A tyrosine on one helix of the target, a collagen alpha-1(XII) chain-like protein from Haliotis, lay against the sheet of an 88-residue minibinder. Nearby, an acidic patch met one of the binder's loops.

Target sequence: MRIWQLLMVLGLFHIRKASAKRVCGQKKFDILIVEDVSNSIGKLQYSSVKRFEQQMLGDLEINSRGINIAFMVFSVNARVVFQLNAYSNNRSAVLAAVNAQVHEGGASTHIGEAIKLANDDVFTGRNGDRPDADNMVIFFTDAYGTDDDKLVVAANIGYLQSKSEVFVVHSKGPGETANRNATISALASDPDNSHAFSVYNSNAFNAFMQKVRAMHCESLY

Starting binder: MKLDELPEEVYKKLDDKSKEILEKYKDKIEELIELVKKLDRIGPAYAKNPEDRIEIIVRKASNGKIKIYVFKSTDGNPEPLLKVNLTL

Folding the sequences together gives this model.
């Protein structure tokens, strides 16, 4: 006999009536930003990442009834700069903390470590993951990684994608395009054409952000 | 919904191992699908069995598909056993 532990993402205990009024509001998201700070990112590329992040965050309803933000950086190692519950209801603190992050450099790009930290640390109840919120992960990376890192990515990305929508905003330049495309595709949730964007394309950014800002309506019970 | 009512196109694409996993956990998968459908929003529902180290995750994706995942925890890493996308 197996013992099952059931966890509902939304423990909805209210009785809903079809004739009741609809309740509309900002959709609840727990959003993790994962920023590549390695040496392979150039100074102009990093400036484009910071501009994209500020534009993306500037219009969000960052509060405990809507959107919570966590921020992580990686290069040789991954670390969480702040957790989902750190700046609830404080958009200016979120923007300030993300903008204060500097381009640290680093000889390696260990994307797999960032994925493990997202799975094991960020998206946990103790660090502010909300069962009634949809999870999003947004990678800002040039998708450069070692062969060993690709194995860690392959082993762990499916679990992250099973619990969140994973997006990649890439800053890749010319060159090793086939290898970087494979890494972007592995990270991004299916389908790639709605989950992978160039940091240099403002139209794709605007289309992407419409999903995050959309009104969400549910029936009252 | 009963999993016997899977679109035949989806079922035909599954290998024998995936079909075994789907049948083994059918009742729990159906329970989770019904929970996700009732919520009328994007989000996962999941169940864990610590005895066999199985975790089942069902969620509605942003494109409206219901995604079904089964993982086994091996040496602290989740090994994927099943991934199925349904359009409902």

The tyrosine, Y159, touched binder residues E55, I57, F71 and P78, while target D132 and D134 engaged the binder loop at positions 41–43. All structures and binding effects described here were computed, and none was measured. Each variant was made from, and compared with, the best design so far, called the parent sequence.

## Variant 1: E20K/L86I

Neither E20, in the binder's second helix, nor L86, in its fourth strand, had steady contact with the target. With E20K/L86I, the modelled interface improved, and both substitutions were kept. The binder shifted, but the new residues also lacked steady contacts, leaving the gain unexplained.

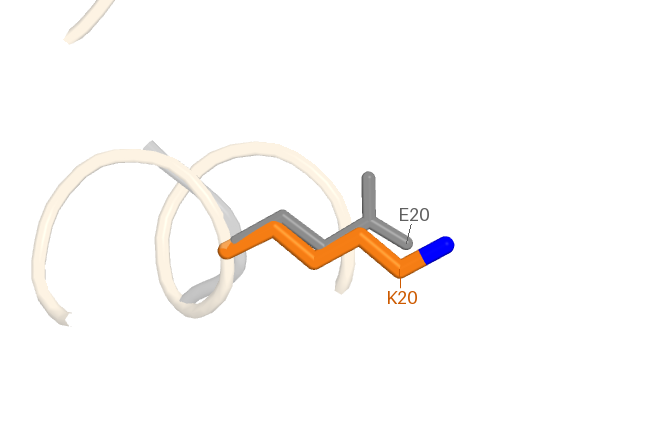
E20K, with the old side chain gray and the new one orange; target residues, blue in other close-ups, are too distant to appear. These views use one predicted model apiece and draw its polar contacts as dashes; the text counts only contacts that most of the models share.

## Variant 2: R41G

R41G removed a binder loop side chain that now rested against target K27. Computed binding went down, and the parent sequence was retained. Glycine only grazed K27, and the binder moved, perhaps through lost packing or a more flexible loop.

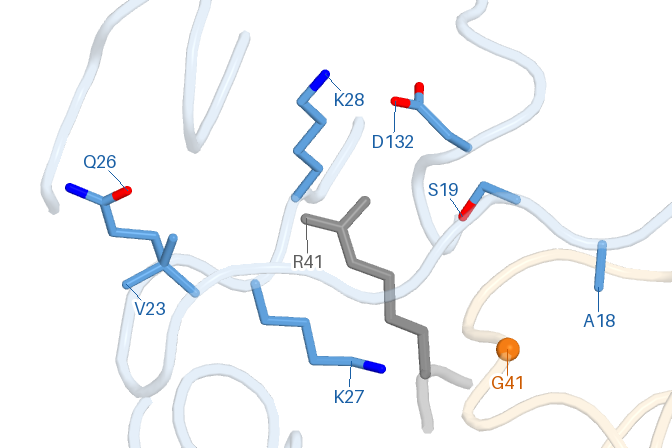
R41G near target Q26, K27, K28 and D132.

## Variant 3: Y25H/R59Q

Binder Y25 had no steady target contact. R59, in the second strand, formed a salt bridge with target E165, lay against K163 and hydrogen-bonded to the backbone of Q161, S162 and S164. Y25H/R59Q was predicted to weaken binding greatly and was discarded. No reliable pose emerged. Shorter, neutral glutamine probably could not sustain the arginine's network, although Y25H may have contributed.

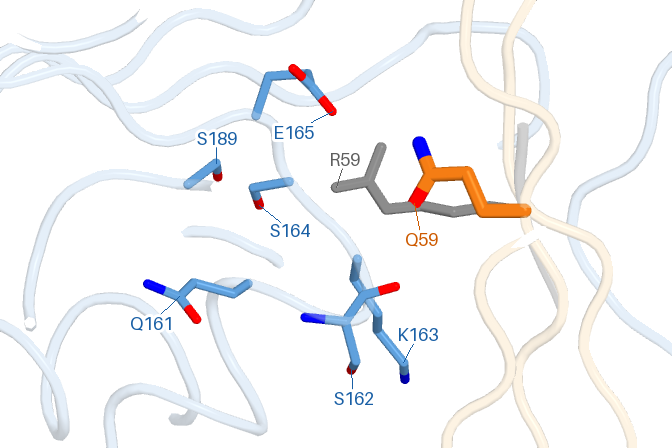
R59Q laid onto the parent's pose, beside target Q161, S162, S164 and E165.

## Variant 4: I42L

Binder I42, a loop residue packed against target D134, became leucine. Computed binding went up, and I42L entered the parent sequence. In a shifted pose, L42 touched target D134 and E165, and its backbone hydrogen-bonded to D134 as binder G43 lost that bond. Binder R41 gained a hydrogen bond to the target's P131 backbone. Moving the side-chain branch away from the backbone may have let the loop settle more comfortably.

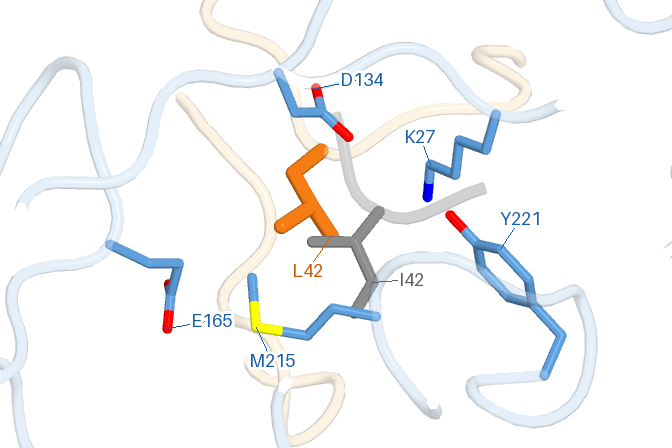
I42L beside target K27, D134, E165 and M215.

## Variant 5: R41E

R41E reversed the charge of a binder residue that bonded to the target's P131 backbone, touched D132 and formed a salt bridge with D134. The modelled interface deteriorated sharply, so arginine stayed. The variant could not be placed with confidence. Glutamate cannot donate arginine's hydrogen bonds and was probably repelled by the aspartates.

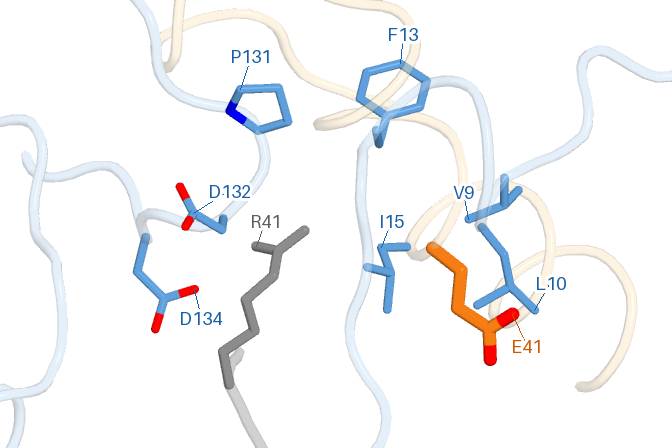
R41E laid onto the parent's pose, near target P131, D132 and D134.

## Variant 6: G43K/K67Y

Binder G43 only brushed target D134, while binder K67 hydrogen-bonded to the backbone of target D190. G43K/K67Y was predicted to strengthen binding and was carried forward.

K43 formed a salt bridge with target D129 and hydrogen bonds to N135 and the backbone of R130 and A133, while its own backbone bonded to D134. Y67 scarcely reached D190. Elsewhere, binder D40 gained a salt bridge with target K27. Lysine's long, positive side chain suited this oxygen-rich patch and seemed the likelier cause, but neither substitution was tested alone.

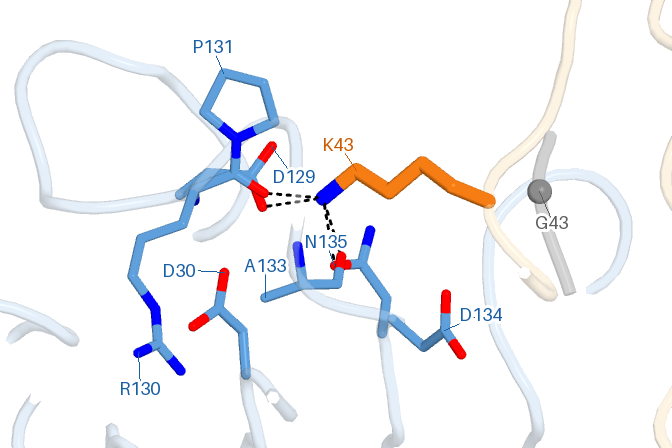
G43K among target D129, R130, A133, D134 and N135.

## Variant 7: L3I/R41G

L3I/R41G changed binder L3, which had no steady target partner, and R41, which lay against target D132. The pair was expected to hurt binding and was dropped. I3 stayed clear of the interface, and G41 only skimmed target K27 and D134. As the pose shifted, binder K43 and R59 lost hydrogen bonds to the backbone of target R130 and Q161, respectively. R41 may therefore have helped to position other contacts.

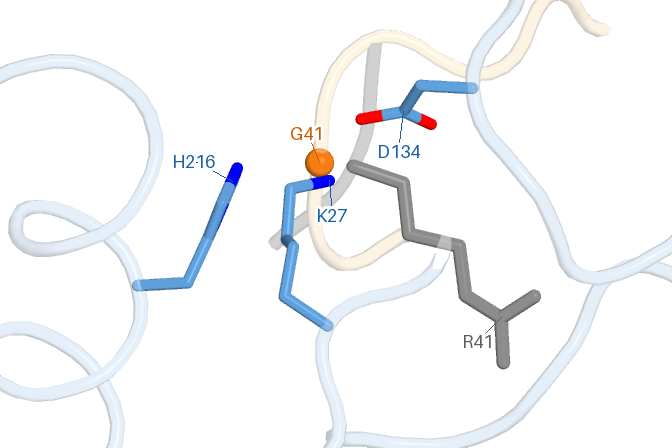
R41G near target K27, D134 and H216, with the parent laid onto the new pose.

## Variant 8: L39Q/I57F/A61G

Of the binder residues replaced, L39 had no steady contact, I57 packed against target Y159, S162 and K163, and A61 just reached target E165. The modelled interface improved, making L39Q/I57F/A61G part of the parent sequence.

Each new residue kept its predecessor's contact pattern. Elsewhere, binder R41 regained its salt bridge with target D134, and binder Y67 and Y69 settled against target D190 and Q161, respectively. The larger phenylalanine may have covered the target helix more fully, although its contribution was not isolated.

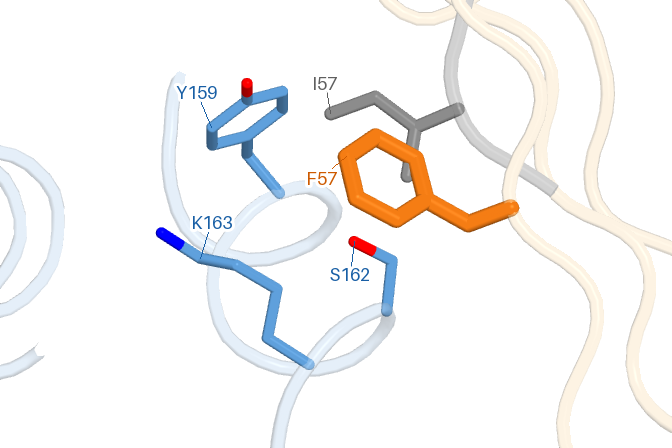
I57F against target Y159, S162 and K163.

## Variant 9: R41G/Y69W

Binder R41 now engaged target D132, D134 and the backbone of P131 and A133, while binder Y69 rested on target Q161 and S162. With R41G/Y69W, computed binding went down, and neither substitution was kept. W69 retained tyrosine's partners, but G41 hardly met D134. The binder shifted, separating its D40 from target K27 and its S62 from target K211 and M215. Loss of the arginine was the more plausible cause.

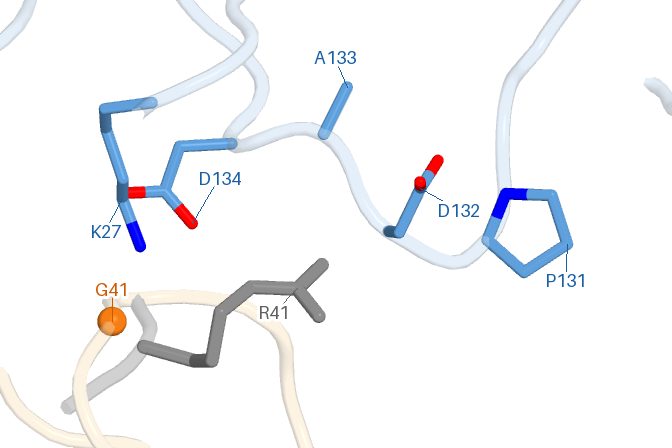
R41G beside target K27, P131, D132, A133 and D134.

## Variant 10: F57N/R59Q/S62R

F57N/R59Q/S62R altered a well-connected stretch of the binder. F57 covered target Y159, S162 and K163; R59 bonded to target E165 and the Q161 and S164 backbone; and S62 hydrogen-bonded to target E165 and K211 while touching M215. Computed binding fell steeply, and the parent sequence stood. No dependable pose was found. Lost aromatic packing, a lost salt bridge and a bulky positive residue near target K211 were all possible causes.

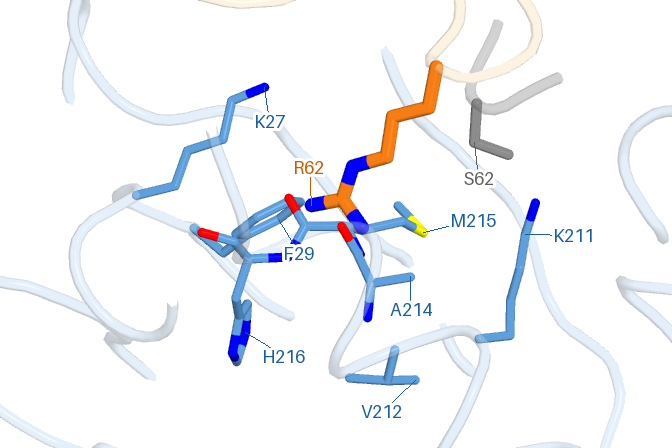
S62R laid onto the parent's pose, near target F29, K211 and M215.

## Variant 11: M1N/E55F/R59D

Binder M1 lacked steady contacts, E55 hydrogen-bonded to and packed against target Y159, and R59 held target E165 and the nearby backbone. M1N/E55F/R59D was predicted to weaken binding severely and was rejected. Its placement was too uncertain to assign contacts. Aspartate may have been repelled by target E165, and phenylalanine could not preserve the hydrogen bond to Y159.

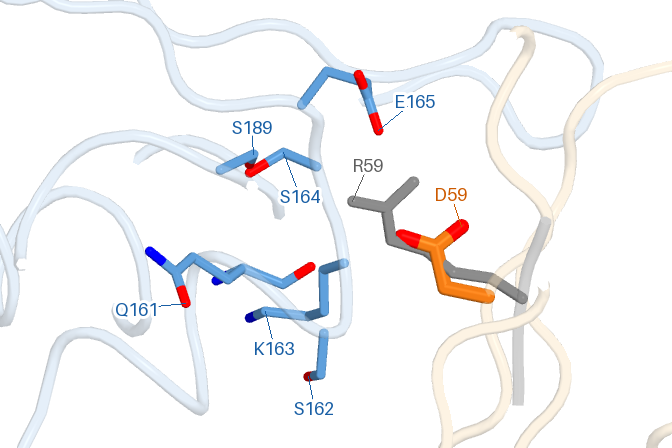
R59D laid onto the parent's pose, beside target Q161, S164 and E165.

## Variant 12: Y69W

Y69W alone enlarged the binder ring lying on target Q161 and S162. Computed binding was essentially unchanged, and tyrosine was retained. Tryptophan touched the same residues. Binder R59 gained a hydrogen bond to the target's S162 backbone, while binder K83 lost one to Q161. Either ring apparently fitted, which pointed to R41G as the liability in variant 9.

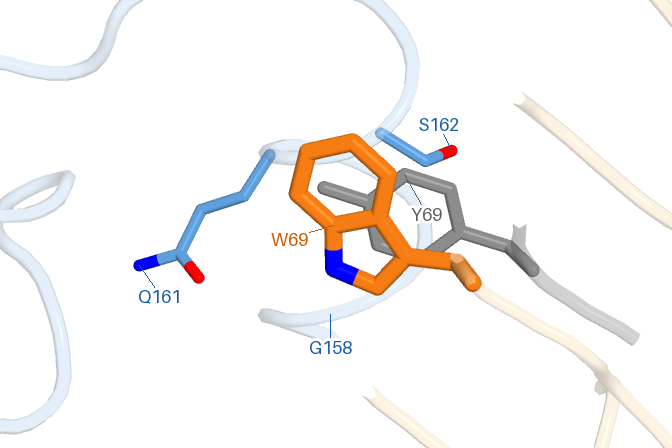
Y69W beside target G158, Q161 and S162.

## Variant 13: R41G

R41G was tried alone on the current parent sequence, where the arginine contacted target P131 through D134. The modelled interface deteriorated, and the substitution was set aside. Glycine made only glancing contact with target K27 and D134. In the shifted pose, binder D40 lost its salt bridge to K27 and binder K43 its backbone bond to D134, suggesting that R41 braced the whole loop.

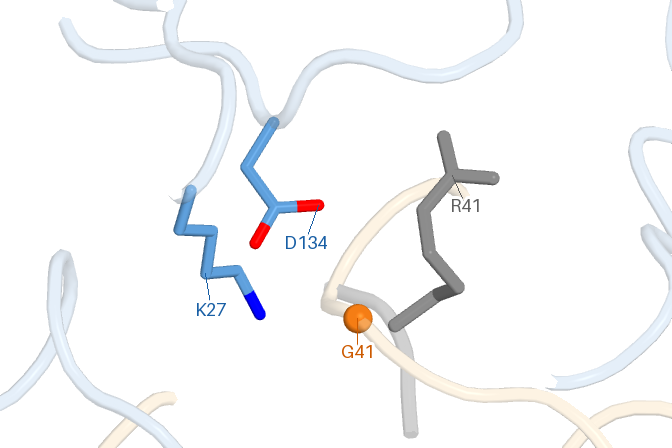
R41G near target K27 and D134, with the parent laid onto the new pose.

## Variant 14: I33V/N63D

Binder I33 lay in the second helix without steady target contact, and loop residue N63 leaned on target P191. I33V/N63D was expected neither to help nor to hurt appreciably and was not adopted. V33 gained no contact, and D63 still touched P191, probably because aspartate resembles asparagine in shape.

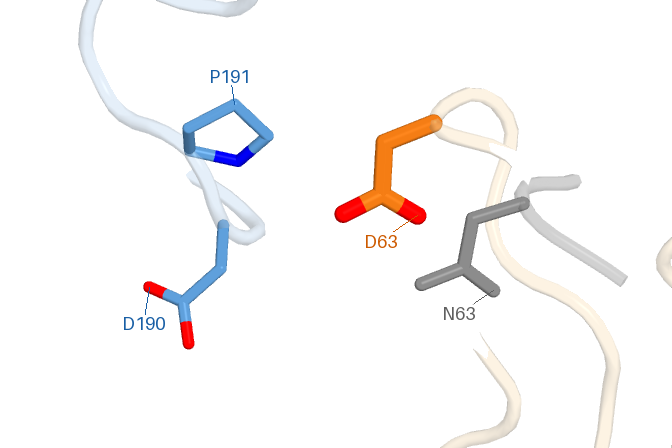
N63D beside target D190 and P191.

## Variant 15: D40F/R41E

Binder D40 formed a salt bridge and a backbone hydrogen bond with target K27, although it lay near the target's like-charged E218. Binder R41 held the target loop from P131 to D134. Under D40F/R41E, computed binding dropped sharply, and the parent sequence remained. The model offered no trustworthy pose. R41E alone had done similar harm in variant 5, so charge repulsion was a likely cause, and the effect of D40F remained unknown.

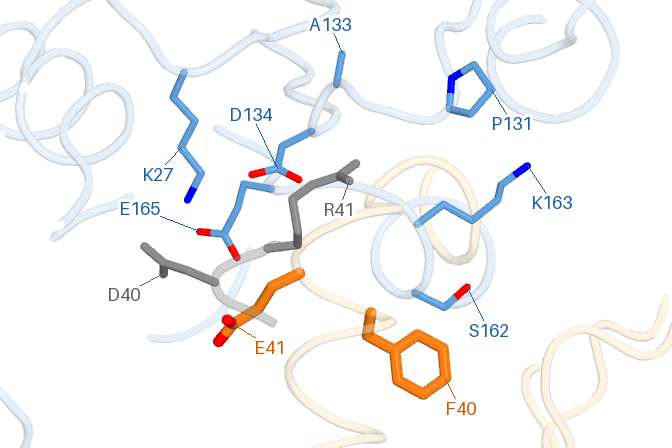
D40F/R41E laid onto the parent's pose, near target K27, P131, A133 and D134.

## What the predictions favored

Variant 8 was the best design overall. It carried E20K/L39Q/I42L/G43K/I57F/A61G/K67Y/L86I, had a confidently modelled interface and was predicted to bind far better than the starting binder.

Final binder: MKLDELPEEVYKKLDDKSKKILEKYKDKIEELIELVKKQDRLKPAYAKNPEDRIEIFVRKGSNGKIYIYVFKSTDGNPEPLLKVNITL

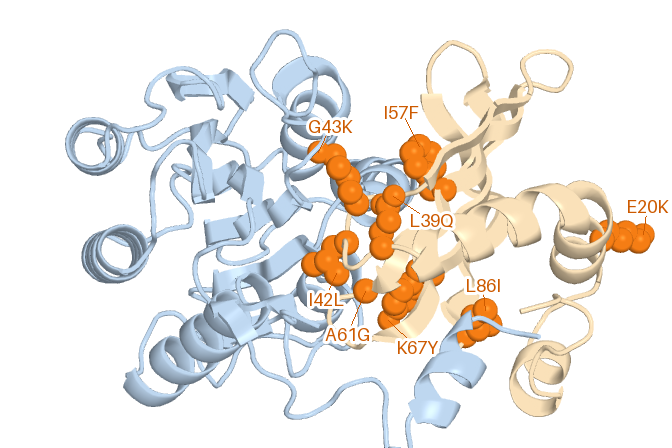
The final complex, with the target pale blue, the binder pale orange and side chains that differ from the start as orange spheres.

The predictions favored a binder loop that presented positive side chains to the target's acidic patch: arginine at 41 for D134 and lysine at 43 for D129, both also bonding to the target backbone. Between them, leucine was preferred to isoleucine. Positions 41 and 42 were supported by single substitutions, whereas K43 arrived in a pair.

On the binder's sheet, the favored design placed aromatic residues at 57, 69 and 71 against the target helix, with tyrosine or tryptophan acceptable at 69. Around them, binder E55 hydrogen-bonded to target Y159, while R59 and the small, polar S62 engaged target E165.

The predictions argued against glycine at binder position 41, and more strongly against glutamate. They also cautioned against replacing R59, since every variant lacking it fared far worse, although each carried other substitutions too.